Researcher: The target is the bacterial putative nuclease YhcG: MTEHIQKFLLELGRGFAFVGRQYPLSLDNQDFAVDMLFYHLKLRCYVVIDLKIGKFLPEYAGKMNFYCNLVDAQMKYPADNPTIGLILCQDENRIIAEYTLQNIQKPIGIAEYELVNSIPDELKTSLPSIEEIESELSDH

The starting design is a 67-residue minibinder: DERYVILRPILILGGQLVYSTFINKEKAPGVFEIIYYKIENEENLTKEEVEFLKDLAVLSAKIVASQ

A model of the two together, with the target as the first chain:
């Protein structure tokens, strides 16, 4: 377990320093926990990442905005860039996501993730073939 | 057996889109290969922002693959 954690941290060090998981924040005698907290070395900002199983819900953006505000107020240095939030969902509606983020001033992103056995047909014209992909990996 | 993590980021850094595909060659946590990125409107981003999007796509795929 410790070795897997060390490998995970080293791979994420490709531009990210790991700060913590379930990272505690407190405000007005209430305790909160950020799912994952990183610092991006070159962009010089904190990054909050929240992994959701299932669909995007508008309330996720409000919670993310609150966490980013807390990090900006309690952790970042004045010279740091604003905290960036990313919500990872299995399914999302772009129109709903756009309306939800419309008035939020923090840089918050929403990404859909999917685990698949093969590349979807609609993406095959935009992506290298499996053979090309595996050839590129072998050059390491 | 899932071999790929597909990310379709929609609203980040002013509405830039990132498509990415990653191979998970092994199902053990922390073993993951990164294959492809697509960044739309890259010309409107600083060099540092472009690197951030690439790093974020890699990080996001590893997080998803490790759950």
């Amino acid at each position: 377990m410790t070795e897997h954690i060390q490998k995970f941290l080293l791979e994420l060090g490709r531009g990210f320093a790991f700060v913590g998981r379930q990272y505690p924040l407190s405000l007005d005698n209430q305790d909160f926990a950020v799912d994952m907290l990183f610092y991006h070395l070159k962009l010089r900002c904190y990054v909050v990442i929240d992994l959701k199983i299932g669909k995007f819900l508008p309330e996720y953006a409000g919670k993310m905005n609150f966490y980013c505000n807390l990090v900006d107020a309690q952790m970042k240095y004045p010279a740091d860039n604003p905290t960036i939030g990313l919500i990872l969902c299995q399914d999302e509606n772009r129109i709903i996501a756009e309306y939800t983020l419309q008035n939020i001033q923090k840089p918050i992103g929403i990404a859909e993730y999917e685990l698949v056995n093969s590349i979807p047909d609609e993406l095959k014209t935009s992506l290298p073939s499996i053979e090309e992909i595996e050839s590129e990996l072998s050059d390491h | 057996d899932e071999r790929y993590v597909i990310l379709r980021p929609i609203l980040i850094l002013g509405g830039q889109l990132v498509y990415s595909t990653f191979i998970n060659k092994e199902k053990a946590p922390g073993v993951f290969e990164i294959i492809y990125y697509k960044i739309e409107n890259e010309e409107n981003l600083t060099k540092e922002e472009v690197e951030f999007l690439k790093d974020l796509a890699v990080l996001s795929a590893k997080i998803v693959a490790s759950q």

Where does it sit?

Modeller: All structures and outcomes here are computed, not measured. The binder's first strand pairs backbone to backbone with the target strand from Ile110 to Val116. Its helix covers a hydrophobic patch including target Phe16, Phe38, Ile49 and Leu86, while its third strand meets target Leu127, Ile133 and Leu137. Each trial is compared with the parent sequence, the best design so far.

Researcher: The first trial is Pro9→Leu + Leu17→Ile + Leu59→Ile. Binder Pro9 touches target Ala111, Leu17 has no stable contact, and Leu59 rests on target Phe16, Phe38 and Ile49. What happens?

Modeller: A large predicted loss, with no reliable pose. Isoleucine branches close to the backbone and may suit the helix less well than Leu59, but no swap is isolated.

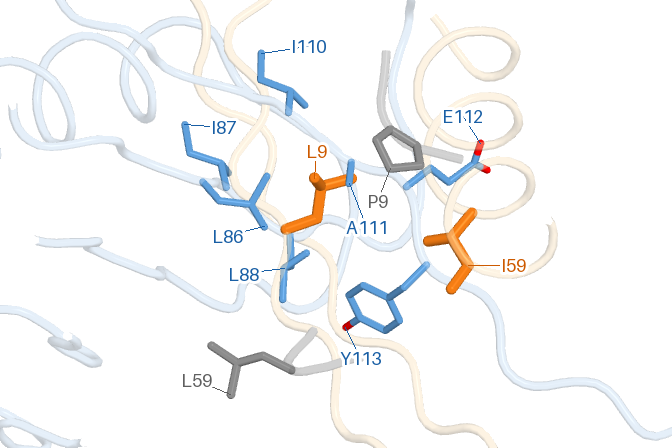
Leu59→Ile and Pro9→Leu on the parent pose near target Leu86 and Ala111, with old side chains gray, new ones orange and target residues blue. Only one of the repeated predictions is pictured each time, with dashes for its possible hydrogen bonds; the text follows the consensus of the predictions, so the two can differ.

Researcher: And Tyr4→Gly + Val5→Trp + Gln67→Leu? Tyr4 has a backbone hydrogen bond to target Val116 and touches Val116 through Ile119. Val5 meets target Leu115, and Gln67 target Leu51.

Modeller: It is predicted to bind far more weakly, without a dependable placement. Flexible glycine beside bulky tryptophan could unsettle the strand pairing.

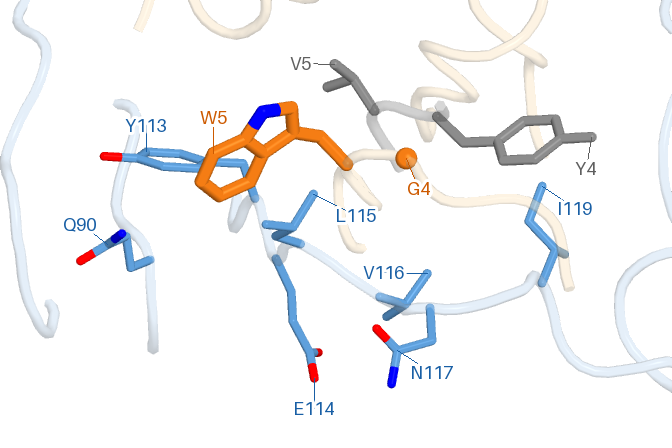
Tyr4→Gly and Val5→Trp near target Leu115, Val116 and Ile119.

Researcher: What about Ile63→Leu? That helix residue lies against target Met36, Phe38 and Ile49.

Modeller: Predicted binding is essentially unchanged. Leucine keeps target Met36 and Ile49 but drops Phe38, suggesting that either hydrophobic shape serves. Ile63 stays.

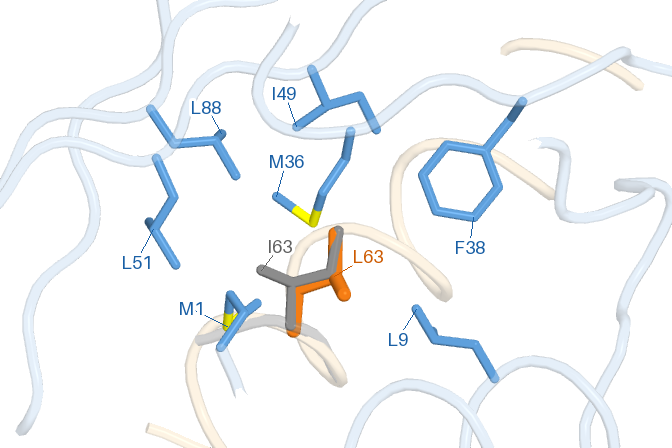
Ile63→Leu near target Met36, Phe38 and Ile49.

Researcher: Next is Ile6→His + Lys62→Gln + Val64→Ile. Ile6 pairs with target Glu114's backbone and touches Val116 and Pro120. Lys62 grazes target Glu11, and Val64 meets target Tyr113 and Leu115.

Modeller: The prediction holds level, so none is kept. His6 retains the backbone bond but loses the packing, while Ile64 adds target Leu88. Those effects may offset each other.

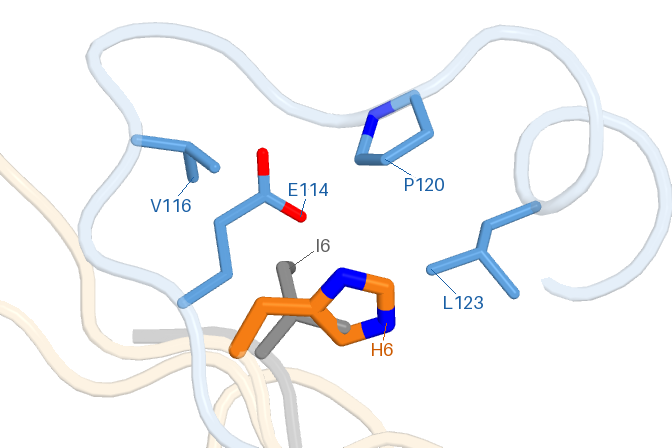
Ile6→His near target Glu114, Val116 and Pro120.

Researcher: How about Ala28→Ser + Asn44→Glu? Neither position holds a steady target contact.

Modeller: A predicted gain, and this becomes the parent sequence. The new residues make no stable contact either, but the pose shifts: binder Arg3 now lies along target Leu115 to Asn117, though it loses a backbone bond. Any benefit is presumably indirect.

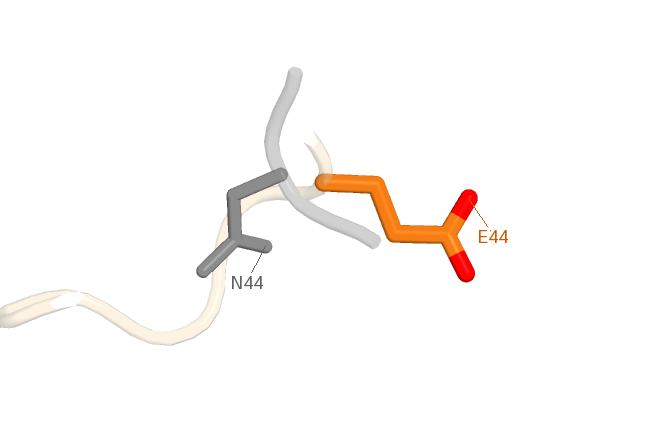
Asn44→Glu, with no target residue near enough to draw.

Researcher: Now Ile12→Ala + Tyr36→Glu. Ile12 pairs with target Ile108's backbone and nestles among Leu101, Ile104 and Pro107. Tyr36 touches target Ile133.

Modeller: Predicted binding falls sharply, and no convincing pose emerges. Alanine probably leaves a hydrophobic hollow unfilled, while glutamate brings charge to a greasy surface. Either could be responsible.

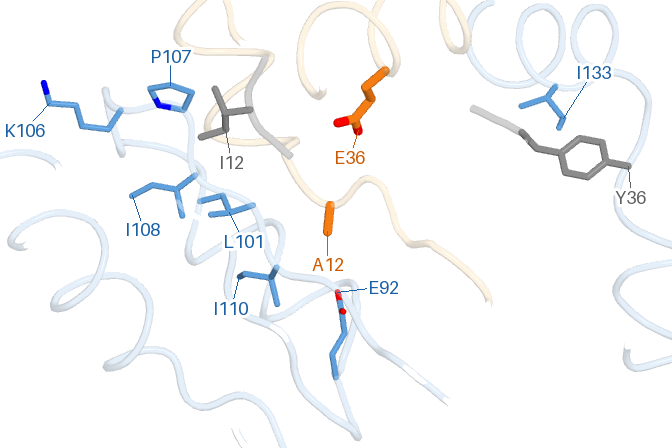
Ile12→Ala and Tyr36→Glu on the parent pose near target Leu101, Pro107 and Ile133.

Researcher: And Tyr19→Trp + Lys62→Asp? Tyr19 lies against target Arg94 and Glu98, hydrogen-bonding to the latter. Lys62 only brushes target Leu10 and Glu11.

Modeller: The pair brings a large predicted loss and leaves the pose uncertain. Tryptophan lacks the hydroxyl that probably bonds to target Glu98, and aspartate is a poor helix former, so both are suspects.

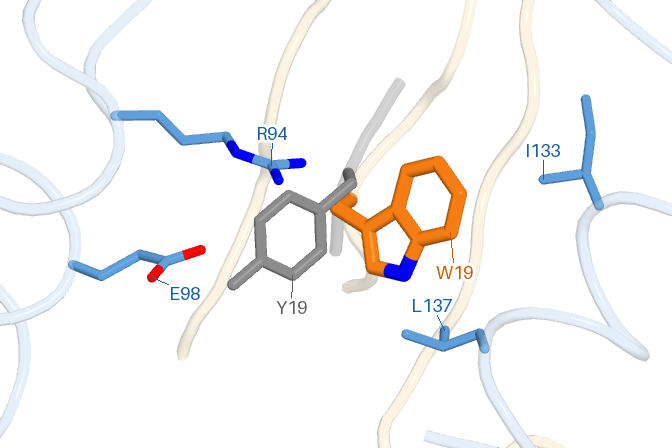
Tyr19→Trp on the parent pose near target Arg94 and Glu98.

Researcher: What does Tyr4→Leu do alone? Tyr4 currently bonds to target Val116's backbone and touches Ser118 and Ile119.

Modeller: The variant is predicted to bind much more weakly. Leucine keeps those contacts, so they don't explain it. The pose does shift, and further along the strand binder Ile10 loses target Leu101 and binder Leu11 loses target Ile108.

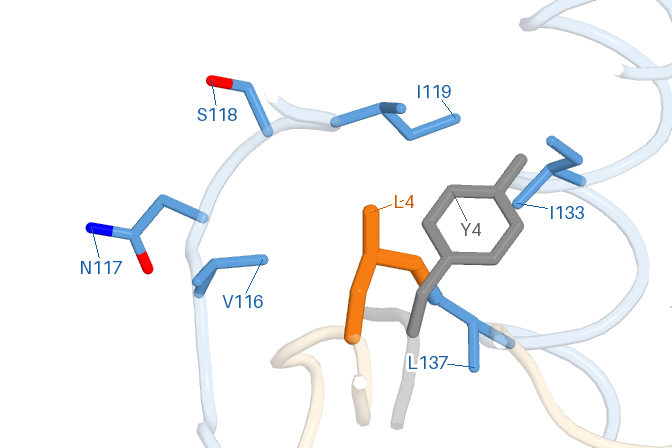
Tyr4→Leu near target Val116, Ser118 and Ile119.

Researcher: Then Glu26→Val + Phe52→Trp? Glu26 touches target Leu115, and Phe52 sits among target Phe16, His40, Leu43, Val47 and Ile84.

Modeller: A steep predicted loss, with no trustworthy pose. The larger ring may overfill that pocket, though Val26 cannot be ruled out.

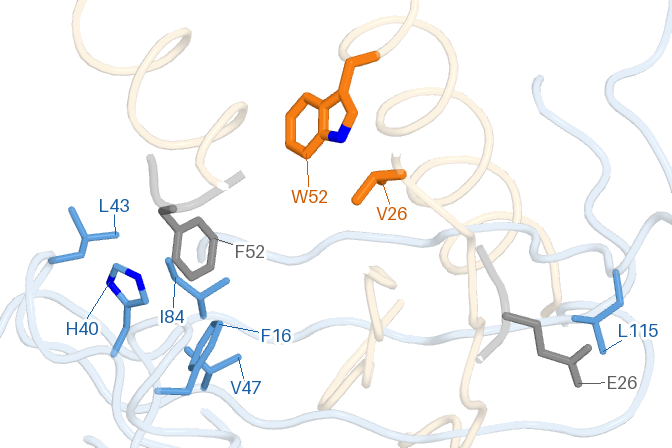
Phe52→Trp and Glu26→Val on the parent pose near target Phe16, His40 and Leu115.

Researcher: Next, Ile6→Asn + Tyr37→Val. Ile6 pairs with target Glu114 and now touches Val116, Pro120 and Leu123. Tyr37 has no lasting target contact.

Modeller: Here the predicted loss is large. Asn6 keeps the backbone bond but touches only target Glu114, and the pose shifts. Histidine also gave up packing here without a net loss, so that alone is a doubtful explanation. Val37 might disturb the binder's own fold.

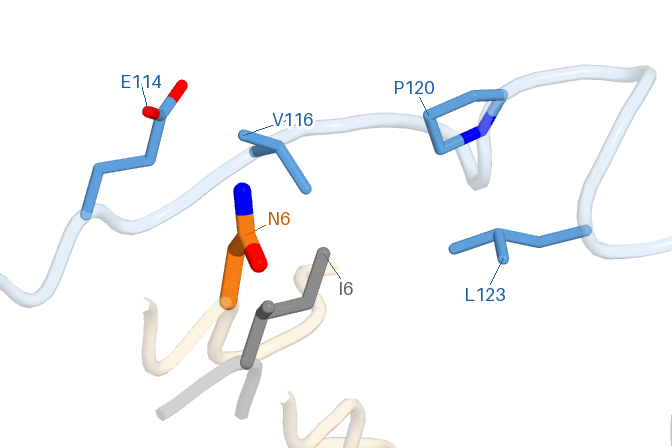
Ile6→Asn near target Glu114, Pro120 and Leu123.

Researcher: And Val50→Ile, a helix position with no consistent target contact?

Modeller: It is predicted to bind more tightly and is carried forward. Ile50 stays off the interface, but binder Thr21 gains target Leu123 and binder Ile34 gains target Ile133. The extra carbon may adjust packing within the binder.

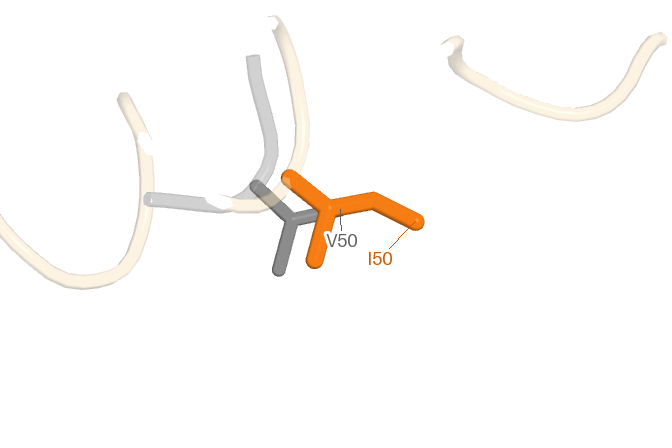
Val50→Ile, with no target residue within drawing range.

Researcher: What of Pro9→Met + Asn24→Leu + Ser60→Ala? Pro9 touches target Ala111, Asn24 has no stable contact, and Ser60 skims target Leu86 and Leu88.

Modeller: Together they give a predicted gain and form the new parent sequence. Met9 reaches target Leu86 as well as Ala111, Ala60 settles against target Leu88, and Leu24 stays clear. A flexible hydrophobic chain and a helix-friendly methyl plausibly suit this patch, but no swap earns the credit alone. Leucine at 9 was part of a losing set, so simply removing proline may not suffice.

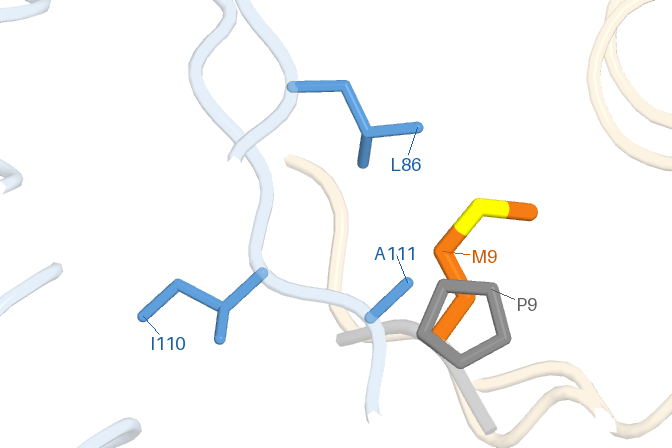
Pro9→Met near target Leu86, Ile110 and Ala111.

Researcher: Now Phe52→Leu + Val58→Ile. Phe52 occupies the same pocket beside target Phe16, and Val58 grazes target Arg14.

Modeller: There is no clear predicted change, and the parent sequence stands. Leu52 keeps only target Leu43 and Ile84, and Ile58 makes no steady contact. A new salt bridge from binder Glu51 to target Lys42 may help compensate.

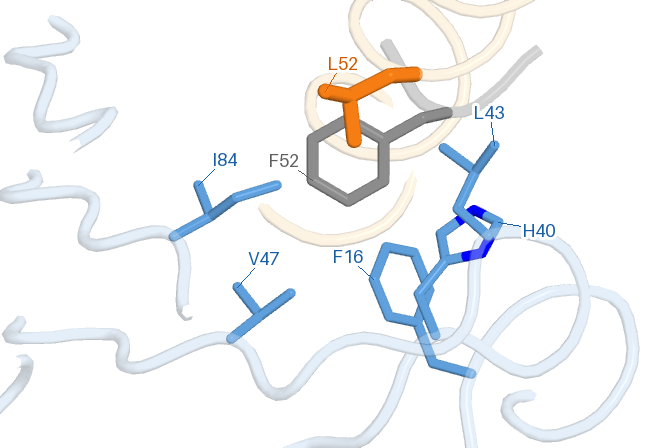
Phe52→Leu near target Phe16, Leu43 and Ile84.

Researcher: How about Tyr4→Leu + Tyr36→Lys? Tyr4 pairs with target Val116 and touches Asn117 to Ile119. Tyr36 rests on target Leu127 and Ile133.

Modeller: Predicted binding is far weaker, in a different pose. Leu4 loses the backbone bond, and Lys36 ends up at target Leu51 and Ile53, with a salt bridge to Asp35. Leu4 was already costly alone, so lysine's share is unclear.

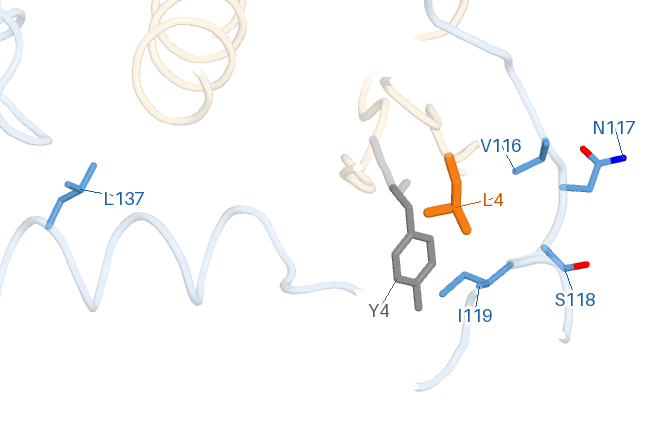
Tyr4→Leu near target Val116, Asn117 and Ile119.

Researcher: And Ile12→Met + Phe52→Leu? Ile12 still meets target Leu101, Ile104 and Pro107, and Phe52 its pocket by target Phe16.

Modeller: The prediction is about even, so neither is adopted. Met12 keeps the backbone bond to target Ile108 but turns to Gln102, and Leu52 again holds target Leu43 and Ile84. Both positions seem to tolerate another sizeable hydrophobic residue.

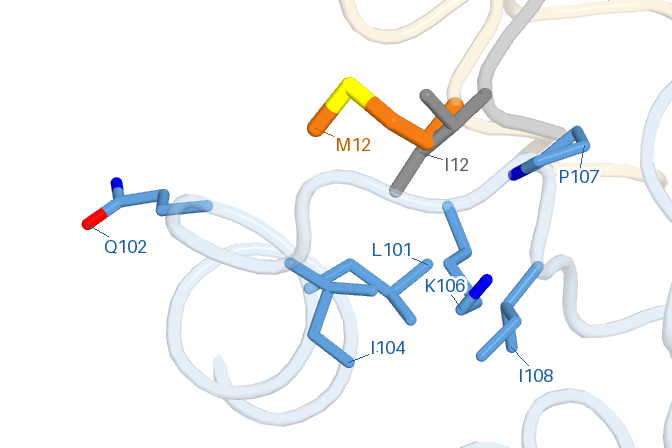
Ile12→Met near target Leu101, Gln102 and Ile108.

Researcher: What about Glu2→Val + Tyr4→Asn? Glu2 brushes target Val116 and Asn117, while Tyr4 bonds to target Val116 and covers Asn117 to Ile119.

Modeller: Neither a predicted gain nor a loss, and the parent sequence remains. Val2 stays marginal, and Asn4 keeps the backbone bond while touching only target Val116. An aromatic ring therefore seems dispensable here, at least alongside Val2, which leaves leucine's cost unexplained.

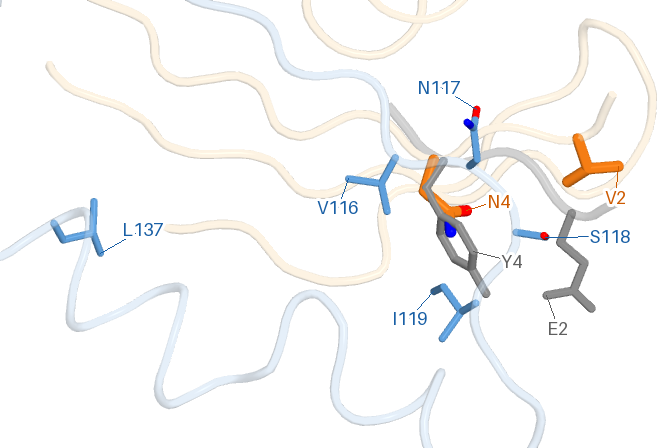
Tyr4→Asn and Glu2→Val near target Val116 and Asn117.

Researcher: And Lys62→Glu? Lys62 now makes only glancing contact with target Leu9 and Leu12.

Modeller: Predicted binding stays about the same, and the swap is dropped. Glu62 forms a salt bridge with target Arg14, but a pair at the rim probably competes with water. Negative charge alone thus seems unlikely to explain the loss with Asp62.

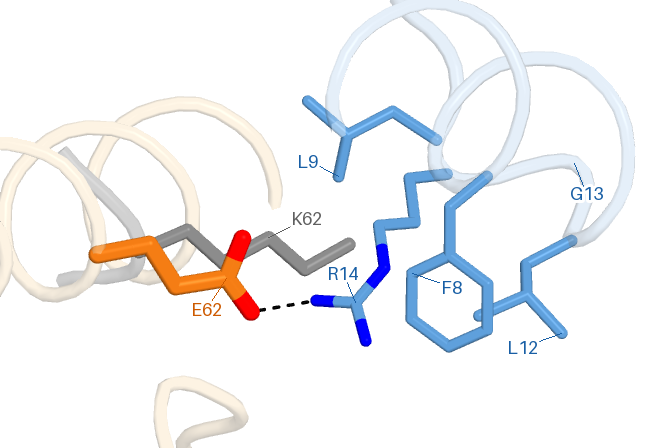
Lys62→Glu near target Leu9, Leu12 and Arg14.

Researcher: Which design is best overall?

Modeller: The one carrying Pro9→Met + Asn24→Leu + Ala28→Ser + Asn44→Glu + Val50→Ile + Ser60→Ala, a large predicted gain over the start, with a confidently modelled interface: DERYVILRMILILGGQLVYSTFILKEKSPGVFEIIYYKIENEEELTKEEIEFLKDLAVLAAKIVASQ

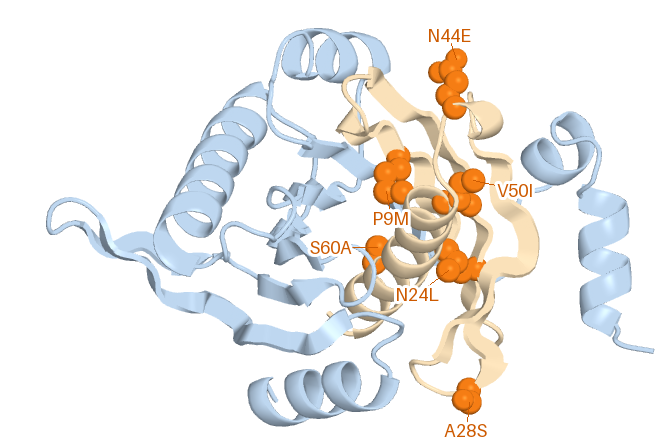
The final complex, with the target pale blue, the binder pale orange and changed side chains as orange spheres.

Researcher: What does this target want from a binder?

Modeller: The predictions favor a strand whose positions 4, 6, 8, 10 and 12 pair with the target backbone from Val116 to Ile108, with tyrosine at 4, methionine at 9 and a sizeable hydrophobic residue at 12. On the helix they favor phenylalanine or leucine at 52, leucines at 56 and 59, alanine at 60 and isoleucine or leucine at 63, covering the patch around target Phe16, Ile49 and Leu88. Binder Tyr19 against target Glu98 and binder Tyr36 against target Ile133 look worth keeping.

They argue against leucine at 4 and, from combined swaps only, against glycine at 4, alanine at 12, charge at 36 and tryptophan at 5, 19 or 52. A salt bridge at 62 adds little predicted affinity, whereas positions off the interface, such as 50, can help.